Client: The target is a DUF2118 domain-containing protein from Thermoprotei.

Target sequence: MVLRMSETNPYNYPQIYVEEDKDKIDPGSKVIFEKNDRTFCLVKYDREEVFKGNVVKRLFASKPYETAYEEIVDLEKAEITKSFIVYAPKRKTYILVEKGSNVQLLDIVGLKIFLAIEEGDRVKEGDIIGYQVTGKFEVRNIISNGEGVVAYIGTVFEEIQHYIVVLVGEENVREINVTEC

Starting binder: QDELEELKREIKEIFKKLFQAVNKMSGESRIKVTKIIKKLLDIFGPGFRSHNLAALKEILKELSEVIEILI

Computed backbone of the complex, before any changes:
Amino acid sequence: MVLRMSETNPYNYPQIYVEEDKDKIDPGSKVIFEKNDRTFCLVKYDREEVFKGNVVKRLFASKPYETAYEEIVDLEKAEITKSFIVYAPKRKTYILVEKGSNVQLLDIVGLKIFLAIEEGDRVKEGDIIGYQVTGKFEVRNIISNGEGVVAYIGTVFEEIQHYIVVLVGEENVREINVTEC
Amino acid sequence: QDELEELKREIKEIFKKLFQAVNKMSGESRIKVTKIIKKLLDIFGPGFRSHNLAALKEILKELSEVIEILI
């Protein structure tokens, strides 16, 4: 994604933070930690400072956005395997999805794809969620065969365009407030 | 910076309108416009190299001209 190589404001792009052990997080990386009172803090990771004076319930480590599906979802079971937080730039909100949530997966493959959906969007079965252009210059609608809120859009890097869209039922979507601490 | 993101979103909305318009077209006109859309999408999507407002404004101008042709 050449567009992302040029970013000057990270809040114009989606971000993902995946639940991780305190010992596996690189010092100086971005993390969100959850306090015992269910509040969330975004910081640069310094293990001593994070645990000094705080009761830390969970840590969510920043991960490369496009390929995070490899860590967070079982593609065969359509089930979330690690809790994660996505920053949705369109809505300017953070969305928390818990481990064990059942999801619907949209597998979108094509030569040239234009996605009309973004993180935080609500999708119903039958909605047009994008368009593709074929090698014969034909336009085809991309139709959702699932429903829910778009929690994450992953990219499988290969010769053709390939996206994995994670749809989460509204009852499993939690908008949270994240404070820079 | 916010100008850059706003311009990118404006360009995305224009692409959406162009695809909607193409869906209502047929024959040679549909193919001709689809070829133009693919060229512009190749520039905007994978391989898009510009970080500056001038380049995005030029893409927007080209997209707007395509819309005017459709009208």
């Amino acid at each position: 994604m050449v567009l992302r190589m040029s970013e000057t404001n990270p809040y114009n792009y989606p971000q993902i933070y995946v639940e991780e052990d305190k010992d596996k997080i690189d010092p100086g990386s971005k993390v969100i930690f959850e306090k015992n009172d269910r509040t969330f803090c975004l910081v640069k990771y310094d293990r001593e400072e994070v645990f000094k004076g705080n009761v830390v319930k969970r840590l969510f480590a920043s991960k490369p956005y496009e390929t995070a599906y490899e860590e967070i979802v079982d593609l065969e079971k359509a089930e979330i395997t690690k809790s994660f937080i996505v920053y949705a730039p369109k809505r300017k909100t953070y969305i928390l999805v818990e481990k064990g949530s059942n999801v619907q997966l949209l597998d979108i493959v094509g030569l040239k794809i234009f996605l009309a959906i973004e993180e935080g969007d609500r999708v119903k079965e039958g909605d047009i969620i994008g368009y593709q252009v074929t090698g014969k210059f034909e336009v085809r609608n991309i139709i959702s065969n699932g429903e829910g809120v778009v929690a994450y859009i992953g990219t499988v890097f290969e010769e053709i365009q390939h996206y994995i869209v994670v749809l989460v039922g509204e009852e499993n979507v939690r908008e949270i407030n994240v404070t820079e601490c | 910076q916010d100008e850059l993101e706003e311009l990118k979103r404006e360009i995305k909305e224009i692409f959406k309108k162009l695809f909607q318009a193409v869906n209502k077209m047929s024959g040679e006109s549909r193919i001709k416009v689809t070829k133009i859309i693919k060229k512009l999408l190749d520039i905007f999507g994978p391989g898009f190299r510009s970080h500056n407002l001038a380049a995005l404004k030029e893409i927007l101008k080209e997209l707007s001209e395509v819309i005017e042709i459709l009208i």

Consultant: All structures and binding effects discussed here are predicted by computation, not measured.

Client: What does the first trial, K8Q, N23S and T34A, do?

Consultant: Binder Lys8 grazes target Tyr13, Asn23 hydrogen-bonds to target Asn141, and Thr34 rests against target Phe137 and Val139. Predicted affinity decreases. Gln8 and Ser23 have no lasting contacts, Ala34 reaches only Phe137, and binder Lys38 loses target Val133. The shorter side chains probably cover less surface, though no single substitution can be blamed.

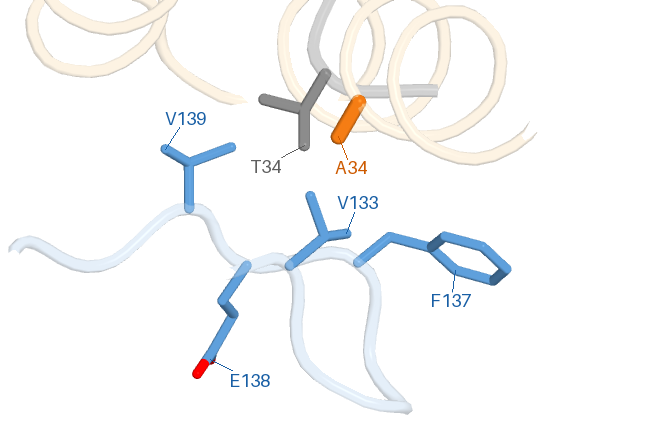
T34A near target Val133, Phe137 and Val139, with the old side chain gray, the new one orange and target residues blue. In every panel, a dashed line is a polar contact in that particular model; the text counts only contacts that most of the models share.

Client: What about G45Q?

Consultant: Gly45, in the binder's second helix, has no stable target contact. The substitution is expected to enhance affinity and enters the parent sequence. The pose shifts, but Gln45 finds no steady partner either, so contacts don't explain the gain. Glutamine may support the helix better than flexible glycine.

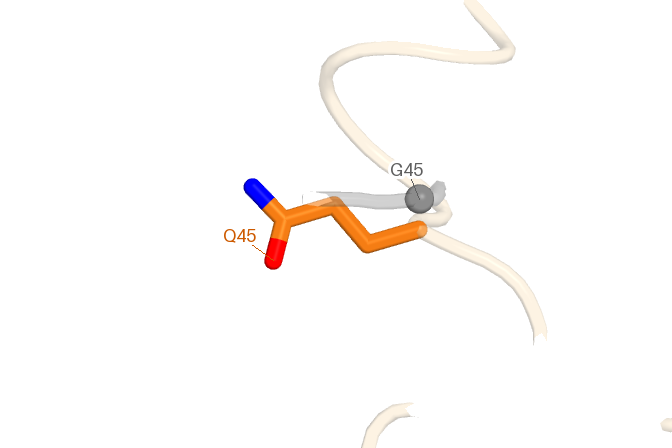
G45Q, with no target residue close enough to draw.

Client: And R30M with D42L?

Consultant: On the same helix, Arg30 brushes target Val139 and Asp42 forms a salt bridge with target Lys112. Predicted affinity is far lower, and the variant cannot be placed reliably on the target. Losing the charge pair is a plausible cause, but this trial doesn't separate the substitutions.

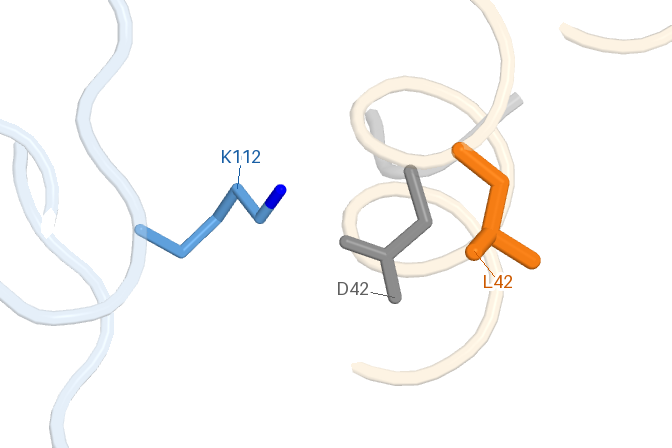
D42L near target Lys112, with the variant laid onto the earlier design's pose.

Client: How does L4E fare?

Consultant: Leu4, in the binder's first helix, only skims target Glu7. The variant scores above the parent sequence and replaces it. Glu4 hydrogen-bonds to target Tyr13, so an acceptor seems more useful here than a loosely engaged hydrophobic group.

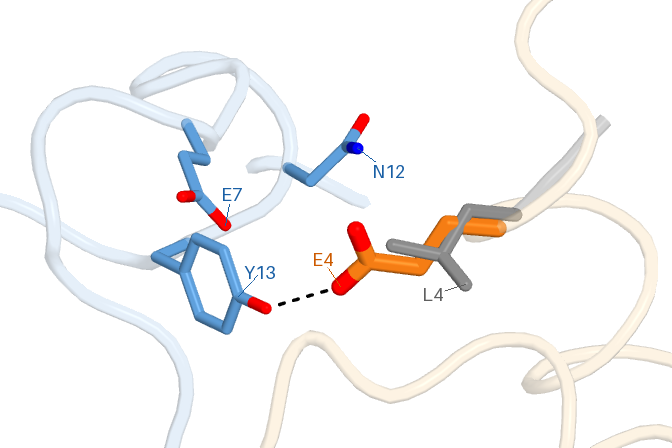
L4E beside target Glu7, Asn12 and Tyr13.

Client: What happens with K38G?

Consultant: Binder Lys38, in the second helix, lies against target Val133 and Phe137. This is expected to reduce affinity. Gly38 merely grazes target Lys112, binder Arg9 loses target Lys90 and Glu118, and binder Gln45 loses a hydrogen bond it now makes to the backbone of target Ile113. Lysine's long carbon chain probably covers the hydrophobic patch, and glycine may also loosen the helix.

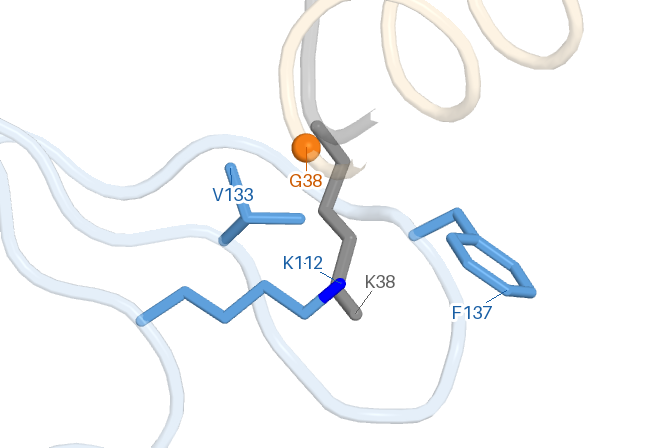
K38G with target Lys112, Val133 and Phe137.

Client: And N52D?

Consultant: Asn52 sits in a binder loop without a regular target partner. Predicted affinity is about the same, so asparagine stays. Asp52 is equally unengaged, which probably explains why the added charge matters little.

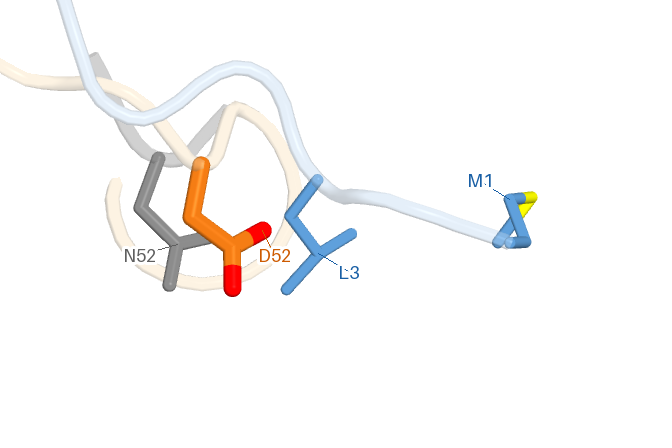
N52D near target Met1 and Leu3.

Client: What do E5N and F19Y do together?

Consultant: Both are in the binder's first helix, where Glu5 touches target Asn12 and Phe19 nestles among target Phe114, Tyr131, Val133 and Val139. Predicted affinity decreases sharply, and no dependable pose emerges. Tyrosine's hydroxyl may be costly to bury in that hydrophobic patch, although E5N could contribute.

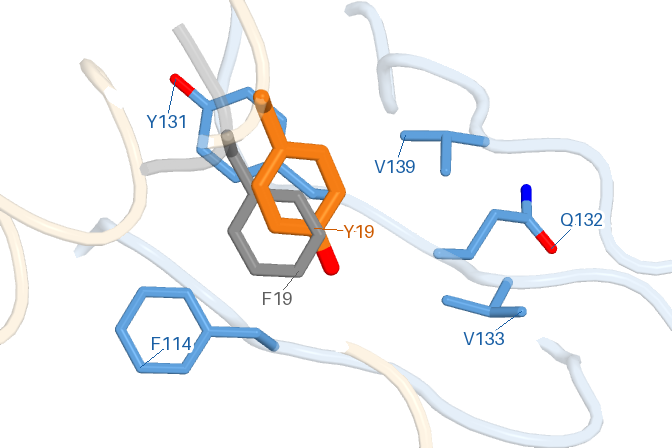
F19Y among target Phe114, Tyr131, Val133 and Val139.

Client: How about R30K?

Consultant: Binder Arg30 has only a glancing contact with target Val139. The variant scores about level with the parent sequence and isn't adopted. Lys30 keeps the charge but makes no persistent contact, suggesting that light touch adds little at this stage.

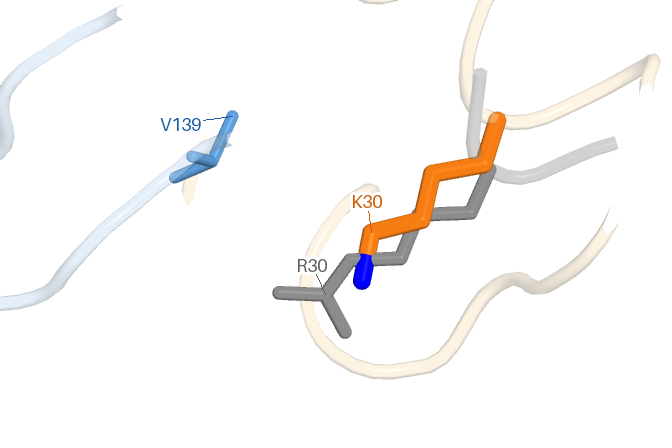
R30K beside target Val139.

Client: What comes of E5F, E6N and I14L?

Consultant: Of these first-helix residues, only Glu5 meets the target, at Asn12. Predicted affinity increases, and all three join the parent sequence. Phe5 lies against target Asn12 and Pro89, while Asn6 and Leu14 remain unengaged. Binder Arg9 also comes close to the like charge of target Lys90. An aromatic ring against proline could explain the gain, but its share isn't isolated.

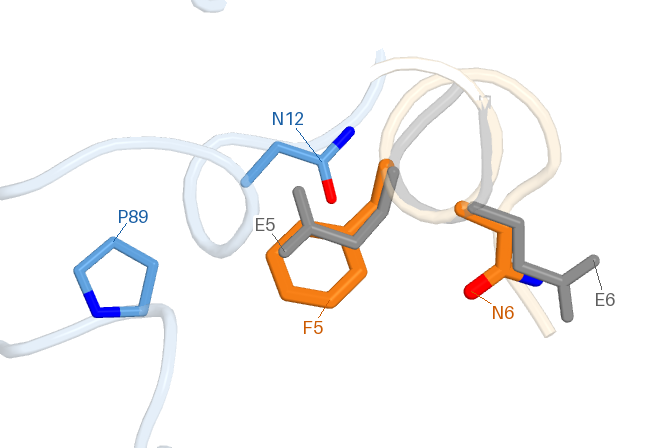
E5F and E6N with target Asn12 and Pro89.

Client: And S50A?

Consultant: Ser50, in the binder's loop, lightly touches target Tyr13. Predicted affinity is essentially unchanged, and serine stays. Ala50 has no lasting contact, so the serine hydroxyl appears to contribute little.

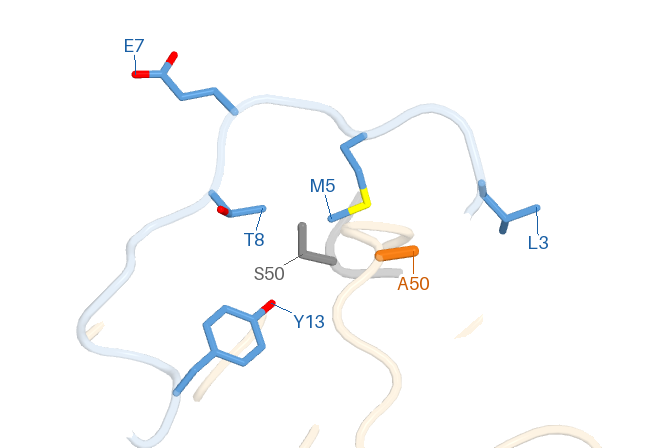
S50A near target Glu7, Thr8 and Tyr13.

Client: What does F19M do?

Consultant: Binder Phe19 still contacts target Phe114, Tyr131, Val133 and Val139. The variant scores far below the parent sequence. Met19 misses Val133, binder Thr34 loses Val133 and Val139, and binder Arg9 leaves target Lys90. New contacts from binder Lys12 to target Ala116 and Glu118, and from binder Phe44 to target Phe114, don't compensate. Hydrophobicity alone seems insufficient: a flexible chain probably fills this site less well than a flat ring.

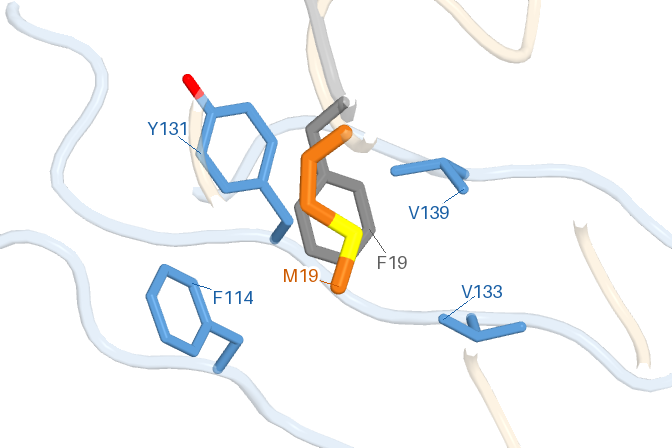
F19M among target Phe114, Tyr131, Val133 and Val139.

Client: How about F15W?

Consultant: Binder Phe15, a helical turn from Phe19, leans on target Phe114. Predicted affinity is lower. Trp15 keeps that contact, but others rearrange. Binder Phe5 gains target Lys92 and binder Lys12 gains target Ala116 and the Ile117 backbone, while binder Arg9 and Thr34 lose target Lys90 and Val133, respectively. The larger ring may disturb the surrounding fit.

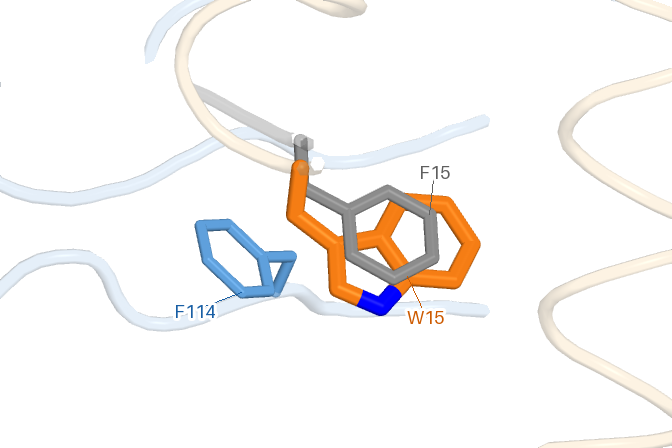
F15W beside target Phe114.

Client: And F19G?

Consultant: This removes the binder ring lying among target Phe114, Tyr131, Val133 and Val139. It is expected to reduce affinity greatly. Gly19 holds no contact, the pose shifts, and binder Phe5 and Thr34 lose target Pro89 and Val133, respectively. Together with the methionine and tyrosine variants, this suggests that a nonpolar aromatic ring here anchors the binder.

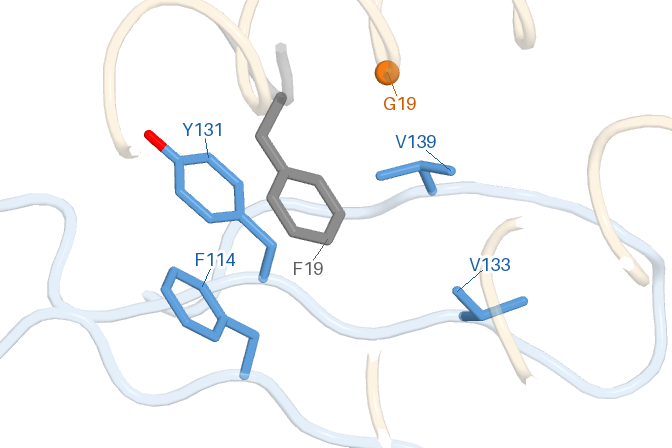
F19G with target Phe114, Tyr131, Val133 and Val139.

Client: What happens with P46A and F48Y?

Consultant: Neither Pro46, in the binder's second helix, nor Phe48, in the following loop, steadily touches the target. Predicted affinity is higher, so both substitutions are carried forward. Tyr48 settles against target Tyr13, and binder Gln45 gains a hydrogen bond to target Lys112. Ala46 has no partner, but replacing proline may regularize the helix. Either change, or both, could be responsible.

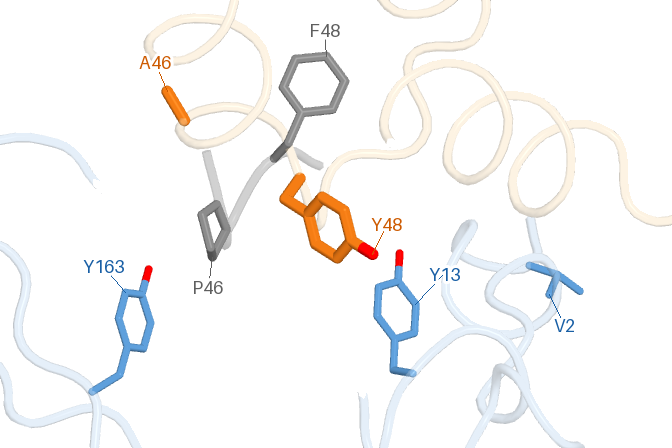
F48Y and P46A with target Val2, Tyr13 and Tyr163.

Client: What about F5Q, R30F and Y48M?

Consultant: Binder Phe5 contacts target Asn12 and Pro89, Arg30 now hydrogen-bonds to the backbone of target Val139, and Tyr48 rests on target Tyr13. Predicted affinity is much lower. Gln5 and Met48 make only faint contacts, and Phe30 has no steady one. Binder Asp2 trades hydrogen bonds to target Asn9 and Asn12 for a salt bridge with target Lys92, and binder Lys8 loses its hydrogen bond to Tyr13. These losses probably add up, though their shares are unknown.

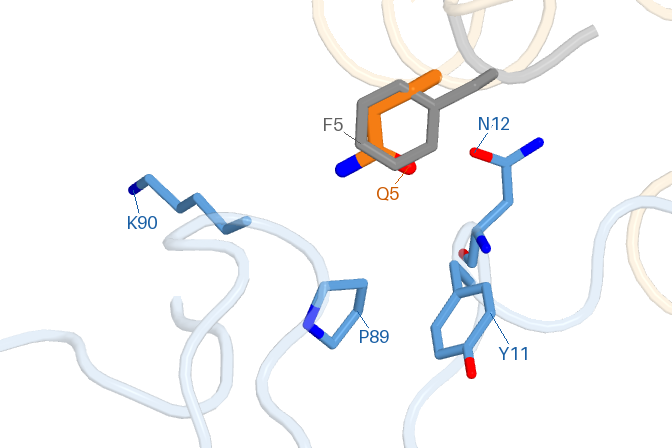
F5Q near target Asn12, Pro89 and Lys90.

Client: And R9G?

Consultant: Arg9, in the binder's first helix, forms a salt bridge with target Glu118 but also lies against positively charged target Lys90. Predicted affinity hardly moves, and the parent sequence stands. Gly9 contacts neither residue, so the lost attraction and the relieved repulsion may roughly cancel.

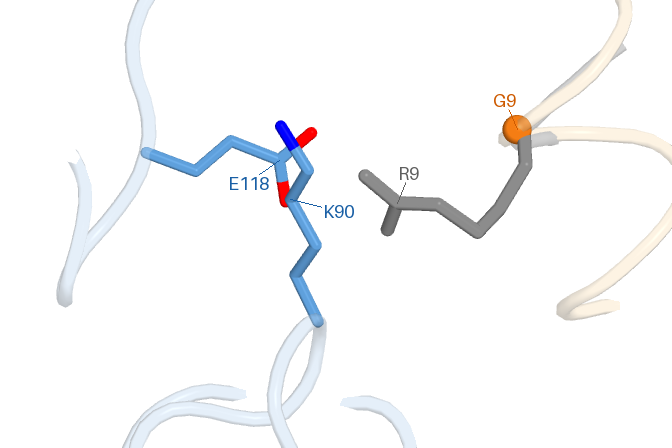
R9G with target Lys90 and Glu118.

Client: Which design is best overall?

Consultant: The one carrying L4E, E5F, E6N, I14L, G45Q, P46A and F48Y. Its predicted affinity is far higher than the starting binder's, and its interface is modelled with confidence.

Final binder: QDEEFNLKREIKELFKKLFQAVNKMSGESRIKVTKIIKKLLDIFQAGYRSHNLAALKEILKELSEVIEILI

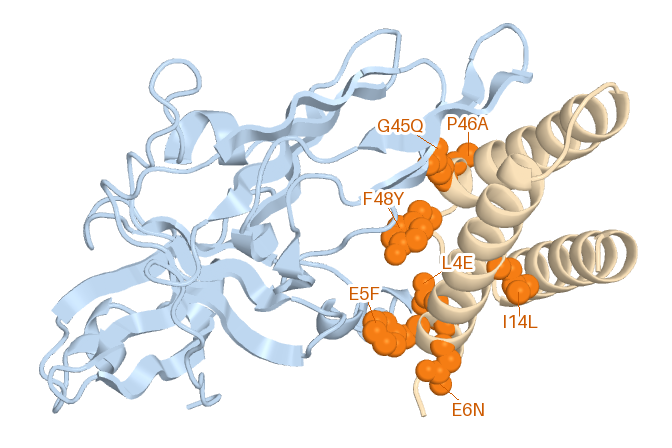
The whole final complex, with the target pale blue, the binder pale orange and side chains that differ from the start as orange spheres.

Client: What does this target want from a binder?

Consultant: The predictions favor a closely fitted hydrophobic center on the target strands bearing Phe114, Tyr131, Val133, Phe137 and Val139. In the binder, that means phenylalanine at 19 and 15, supported by Thr34, Leu41 and the long side chain of Lys38.

Around it, they favor polar partners: binder Asp42 and Gln45 for target Lys112, binder Asn23 for target Asn141, and binder Glu4 for target Tyr13. Aromatic rings also appear useful at binder position 5, against target Pro89, and 48, against target Tyr13. The evidence for positions 5, 23, 34, 42 and 48 comes from combined substitutions, and for 41 from contacts alone.

Binder positions 9, 30, 50 and 52 tolerate the single substitutions tried. The predictions argue against glycine at 19 or 38, a flexible or more polar replacement for Phe19, a bulkier ring at 15, and swapping both charged residues at 30 and 42 for hydrophobic ones.